Student: This site on a bacterial pyridoxamine 5'-phosphate oxidase N-terminal domain-containing protein sets aromatic rings and methionines beside charges of both signs. How can a nanobody cover the greasy parts while accommodating the charged ones?

The target is: MANQRAQVVMTDDEIKQFLQDGRTATLATNGPNGFPHQVAMWYGFVDGQLCFETKIKSQKAVNLLRDPKLSISVEAGESYDQLRGVAIDGTARIVYPDGPEYWPAAISVFERYQAPYTEEMKPAVEFMMTKRVVVVVEPHRIRSWDHRKLT

The starting nanobody, numbered sequentially along its chain, is: AVQLQASGGGFVQPGGSLRLSCAASGFTFRFTLMGWFRQAPGKEREFVSYISSNGGTTYYEDSVKGRFTISRDNSKNTVYLQMNSLRAEDTATYYCAANGADTPVPDEDDFDYWGQGTQVTVSS

Predicted structure:
Amino acid sequence: MANQRAQVVMTDDEIKQFLQDGRTATLATNGPNGFPHQVAMWYGFVDGQLCFETKIKSQKAVNLLRDPKLSISVEAGESYDQLRGVAIDGTARIVYPDGPEYWPAAISVFERYQAPYTEEMKPAVEFMMTKRVVVVVEPHRIRSWDHRKLT
Amino acid sequence: AVQLQASGGGFVQPGGSLRLSCAASGFTFRFTLMGWFRQAPGKEREFVSYISSNGGTTYYEDSVKGRFTISRDNSKNTVYLQMNSLRAEDTATYYCAANGADTPVPDEDDFDYWGQGTQVTVSS
């Protein structure tokens, strides 16, 4: 009998498409007082890497500046045969406004949740990014499952 | 300069309705996420609702869901909050805010610009 865990693993292309189709990630960071901190996040992509933007003073950013280890997951499905998801263990790389990835990442997030980007919208993206940094996720381990593959 | 002018507050009996307006200027409103928050005396400011730039995504705090409706008119640079079935616990100063969240469930720290607020009082 084939290993069911191996049967449900996504290919790299399937992972990429799943994350592109996803809307909300759960981000876990190392919180104060020893508890994990979790938040729902919107996300984008820069050079194929998952990223998000956040205020530099937010709890998630403060946590990541202290300890860059994170876990992030995206999932879908309600019934067992439809369950699917991707989970990433990785580290945060913080990108400030002068970094080359800052504006491309900001535009990616803007497009996924606001509107298709045009050059005239640059002031709107700048407004969105007030007091914000970009976090690029450097993956160390990626796990995936797609139960639709069981049938 | 960014300006957010909230209006439409007032006194209303329990079960009544009010419509709040927030007129915006000083930024590209049609591309900006907008939200409503409220603060009761002696309490922290709490999230009420937000609306995406094109109006396609809305979110509501659980205690107002089904009673409050956020909307926007990008031609008038205005966001609205229709408040129905008002209760005494809805008594608060209501603030509009701009430049929304990195999360589907924002708090006040996720917004950069705030209006002065408008008072809503629900009392028999």

Tutor: Each round tries a swap on the working design, the best so far. All structures and outcomes here are computed, and none is measured.

Student: The first round is A101Y, in CDR3, where alanine only grazes target W42 and E53. What happens?

Tutor: It ranks far better and becomes the working design. Tyrosine rests against target W42, with a backbone hydrogen bond to target Q114. Binder L33 and Y50 leave that tryptophan, while binder F31 gains contacts. The ring probably fills space that alanine leaves empty.

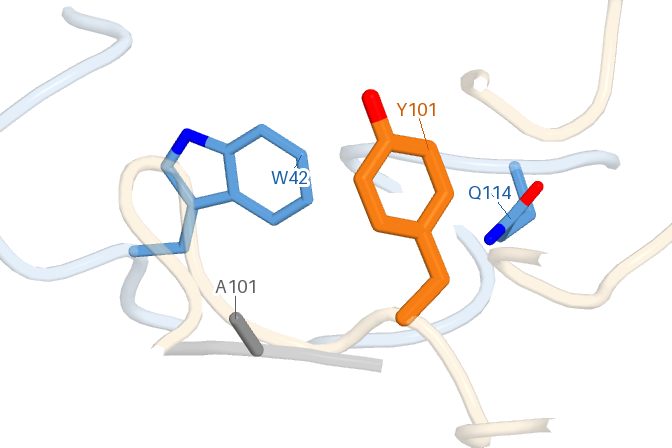
A101Y near target W42 and Q114, the old binder overlaid on the new pose, with the old side chain gray, the new orange and target residues blue. In every panel, a dashed line is a polar contact in that particular model; only those that persist from model to model count as bonds in the text.

Student: Nearby, binder T103 brushes target A40 and W42. What about T103A?

Tutor: That ranks lower, so threonine stays. Alanine still skims target W42, but binder D102 loses contact with target M128. Threonine may help shape the loop.

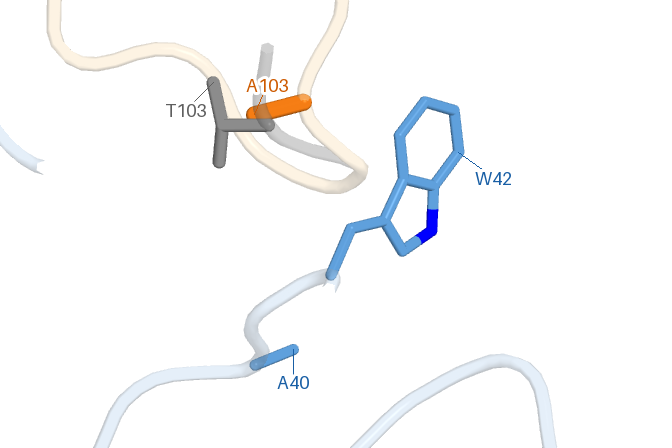
T103A beside target A40 and W42.

Student: And G100Y? This CDR3 glycine lightly touches target Q114, F127 and M128.

Tutor: It comes out far behind in the prediction, with no reliable placement of the binder. The loop may lack room for a ring here, or need glycine's flexibility.

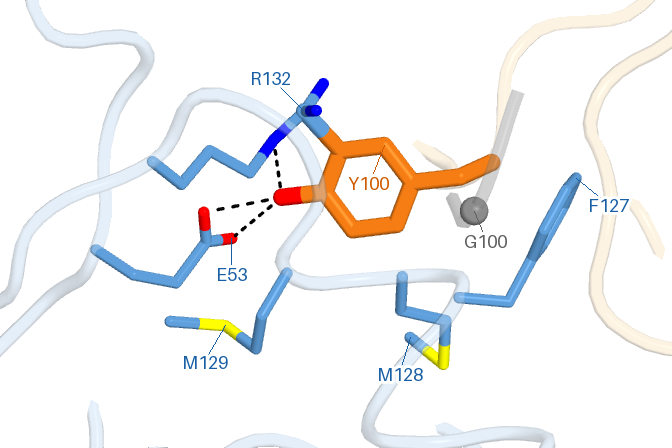
G100Y among target E53, F127, M128 and R132.

Student: D110E lengthens a CDR3 acid that has only marginal contact with target K55 and R132.

Tutor: The ranking is about level, and aspartate stays. Glutamate lies against target K55 and forms a salt bridge with target K60, but the cost of desolvating and ordering it may cancel the gain.

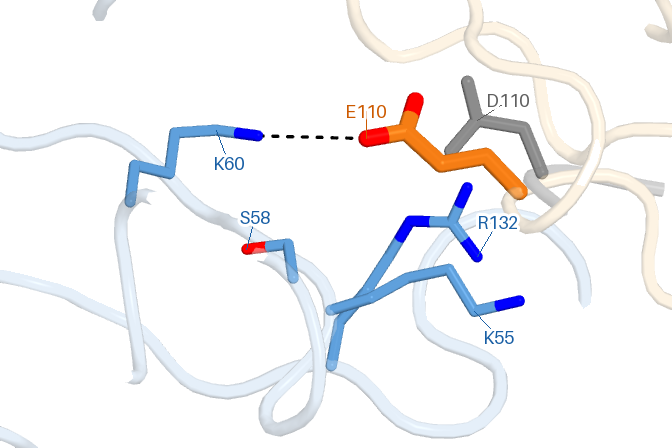
D110E with target K55, K60 and R132.

Student: Back at the glycine beside target Q114, F127 and M128, how does G100I fare?

Tutor: It ranks far worse. Isoleucine contacts target F127, M128 and R132, but binder Y101 loses its hydrogen bond and binder D102 its salt bridge to target R132. Both replacements suggest that bulk here disturbs the loop.

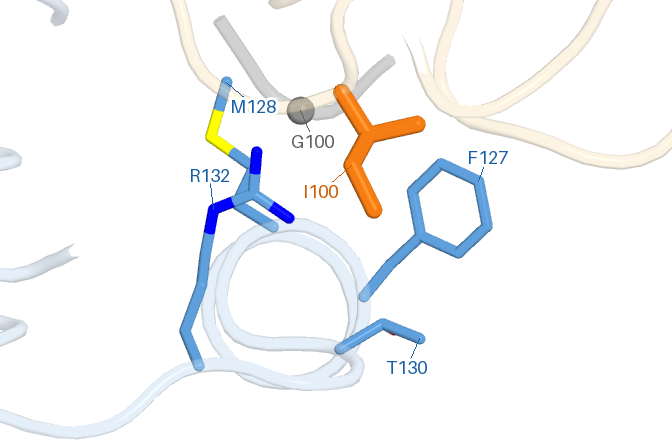
G100I near target F127, M128, T130 and R132.

Student: P104S replaces a CDR3 proline that sits on target A40, M41 and W42.

Tutor: By the model, that variant is far less likely to bind, and its pose is uncertain. Proline probably supplies both a nonpolar surface and a stiff backbone, which serine lacks.

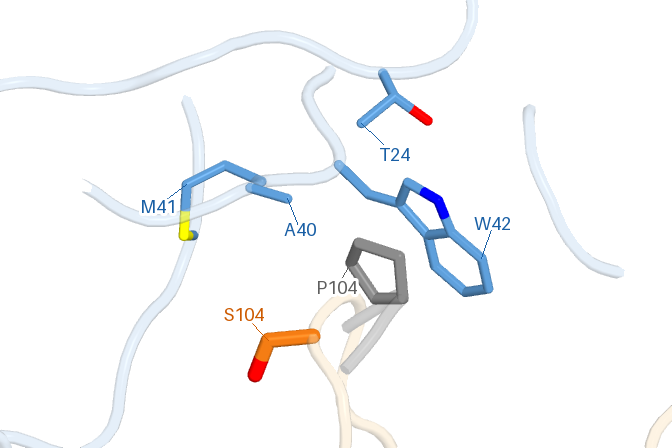
P104S overlaid on the earlier pose, with target T24, A40, M41 and W42.

Student: In CDR1, R30 hardly reaches target M121. What does R30P do?

Tutor: It ranks far lower. Proline makes no lasting target contact, and binder Y101 shifts from target W42 and Q114 toward E53. Restricting the CDR1 backbone may alter how the whole nanobody sits.

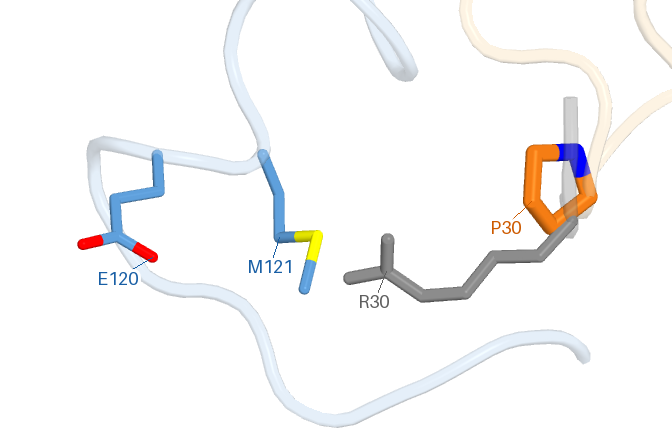
R30P beside target E120 and M121.

Student: D102K reverses a CDR3 charge. The aspartate touches target M128, lies against the like-charged target E53, and pairs with target R132.

Tutor: Lysine comes out far behind in the prediction, without a trustworthy pose. It might suit the glutamate, but a long, positive side chain plausibly conflicts with the arginine.

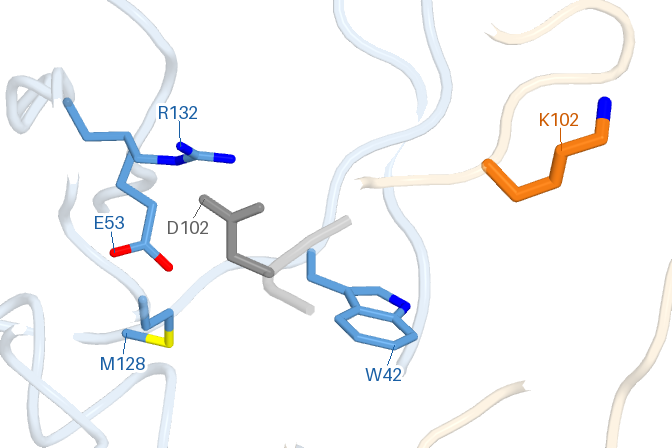
D102K overlaid on the earlier pose, with target W42, E53, M128 and R132.

Student: What of S53Y in CDR2, where serine hydrogen-bonds to target Q114?

Tutor: It ranks far worse. Tyrosine contacts target Q114 and A115 and bonds to the glutamine's backbone. However, binder F31 stops packing against both, and binder Y101 loses its hydrogen bond. The new ring seems to compete for occupied surface.

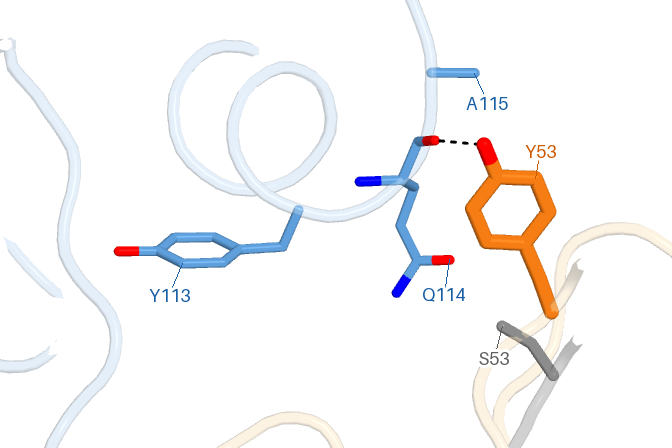
S53Y with target Y113, Q114 and A115.

Student: F27Y adds a hydroxyl to a CDR1 ring that leans on target F127.

Tutor: The result is far less likely to bind, by the model. The ring contact persists, yet binder S53 and Y101 lose their hydrogen bonds to target Q114. The local contact doesn't explain so large a drop.

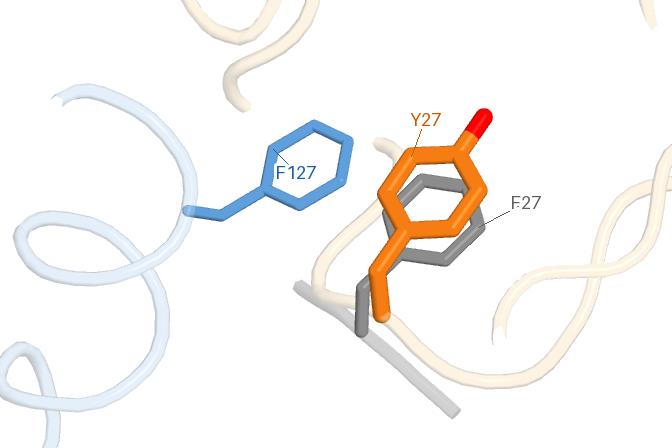
F27Y against target F127.

Student: And F31M? This CDR1 phenylalanine touches target F110, Q114, A115, M121 and A124, with a backbone hydrogen bond to the glutamine.

Tutor: Methionine ranks far lower. It keeps target F110, M121 and A124 but loses Q114 and A115. A broad, rigid ring apparently covers this largely helical patch better than a flexible chain.

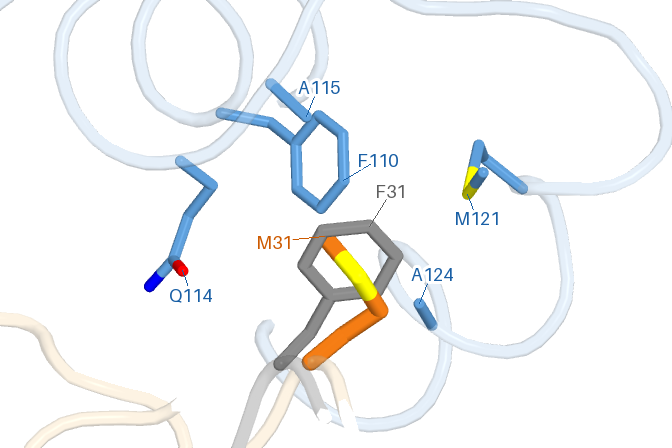
F31M among target F110, Q114, A115, M121 and A124.

Student: Y101F removes the hydroxyl from the binder tyrosine that meets target W42 and has the backbone bond to target Q114.

Tutor: It comes out behind in the prediction. Phenylalanine touches target W42, V109, Q114 and M128, but the hydrogen bond goes, and binder D102 leaves target E53 and M128. The greasier ring may settle differently and pull its neighbor along.

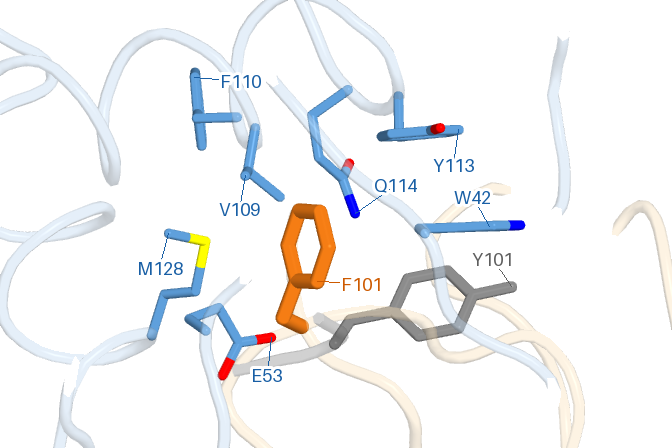
Y101F near target W42, V109, Q114 and M128.

Student: What about F27P, replacing the binder ring on target F127?

Tutor: That ranks far worse and yields no dependable pose. Proline removes the aromatic surface and constrains the backbone, and either could matter.

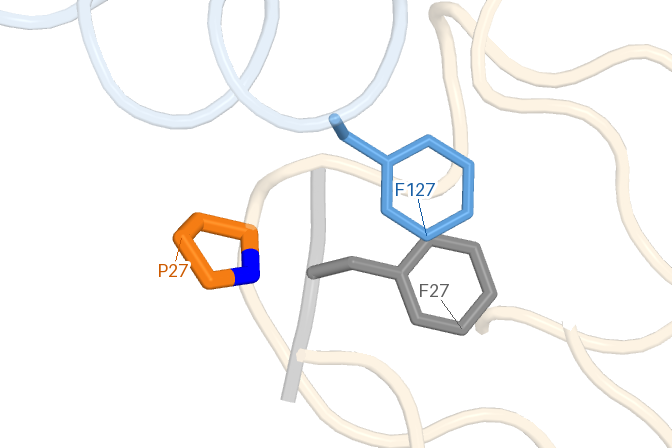
F27P overlaid on the earlier pose, beside target F127.

Student: The working design still carries only A101Y. D102N neutralizes the aspartate that contacts target E53 and M128 and pairs with target R132. How does it compare?

Tutor: It ranks higher, making A101Y+D102N the working design. Asparagine fits against all three and hydrogen-bonds to the backbone of target M128. The salt bridge goes, as do the bonds from binder S53 and Y101 to target Q114, while binder A98, Y101 and P104 gain packing. Keeping the size while removing repulsion from target E53 probably outweighs the losses.

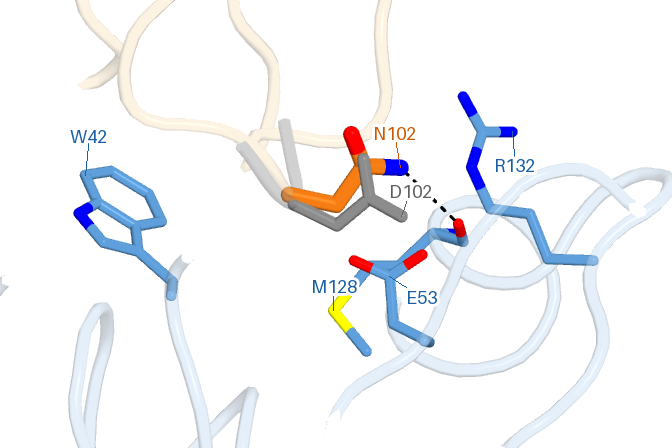
D102N with target W42, E53, M128 and R132.

Student: With asparagine next door, what does T103A do now? Threonine still only grazes target A40 and W42.

Tutor: Again it ranks worse. Alanine just brushes target W42, while binder D110 loses its backbone bond to target R132 and binder Y113 its bond to target T130. Both rounds suggest that threonine supports the loop indirectly.

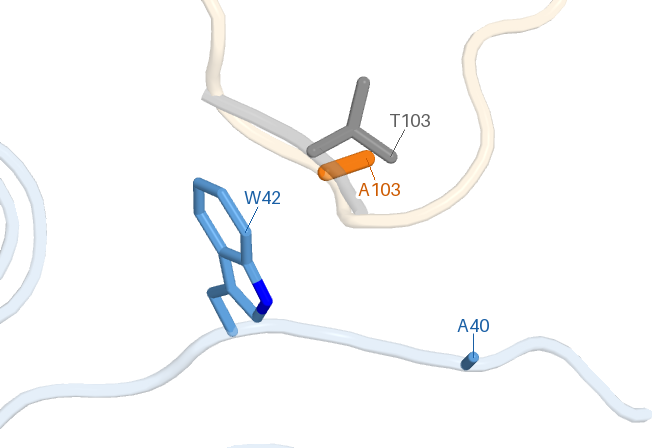
T103A near target A40 and W42.

Student: D112G removes a CDR3 side chain that touches target T130 and forms salt bridges with target K55 and R132.

Tutor: By the model, it is far less likely to bind, and no pose is convincing. Losing the charge pairing probably hurts, and glycine may also loosen the loop.

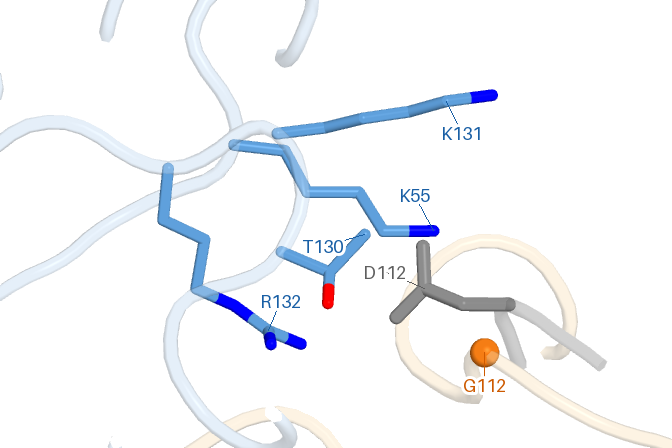
D112G among target K55, T130, K131 and R132.

Student: Which design is best overall?

Tutor: A101Y+D102N, which ranks far better than the start, though its predicted interface is only moderately confident. Its sequence is: AVQLQASGGGFVQPGGSLRLSCAASGFTFRFTLMGWFRQAPGKEREFVSYISSNGGTTYYEDSVKGRFTISRDNSKNTVYLQMNSLRAEDTATYYCAANGYNTPVPDEDDFDYWGQGTQVTVSS

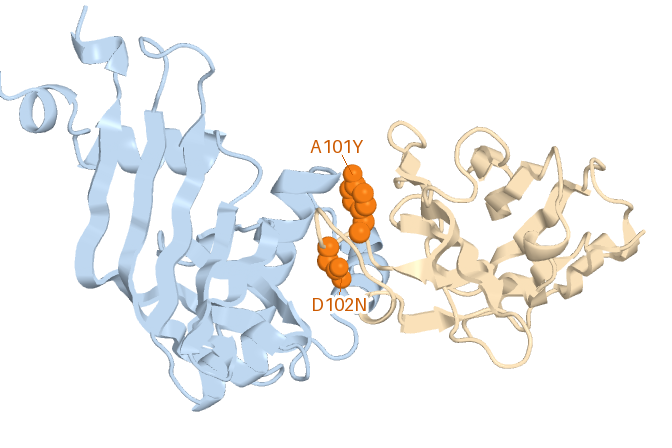
The whole final complex, target pale blue and binder pale orange, with the A101Y+D102N side chains as orange spheres.

Student: So what does this target want from a binder?

Tutor: The predictions favor rings on its nonpolar patches: binder F27 on target F127, binder F31 by target F110 and M121, binder Y101 on target W42, and binder P104 across target A40 to W42. They favor an acid at binder 112, facing target K55 and R132, but a small neutral amide at binder 102, between the opposite charges of target E53 and R132. Binder 110 accepts either acid.

They disfavor bulk at binder G100 or S53, proline at binder 27 or 30, lysine at binder 102, and trimming binder T103. Even conservative swaps of those three aromatic residues rank lower, and extra contacts at one position tend not to pay when they cost other residues theirs.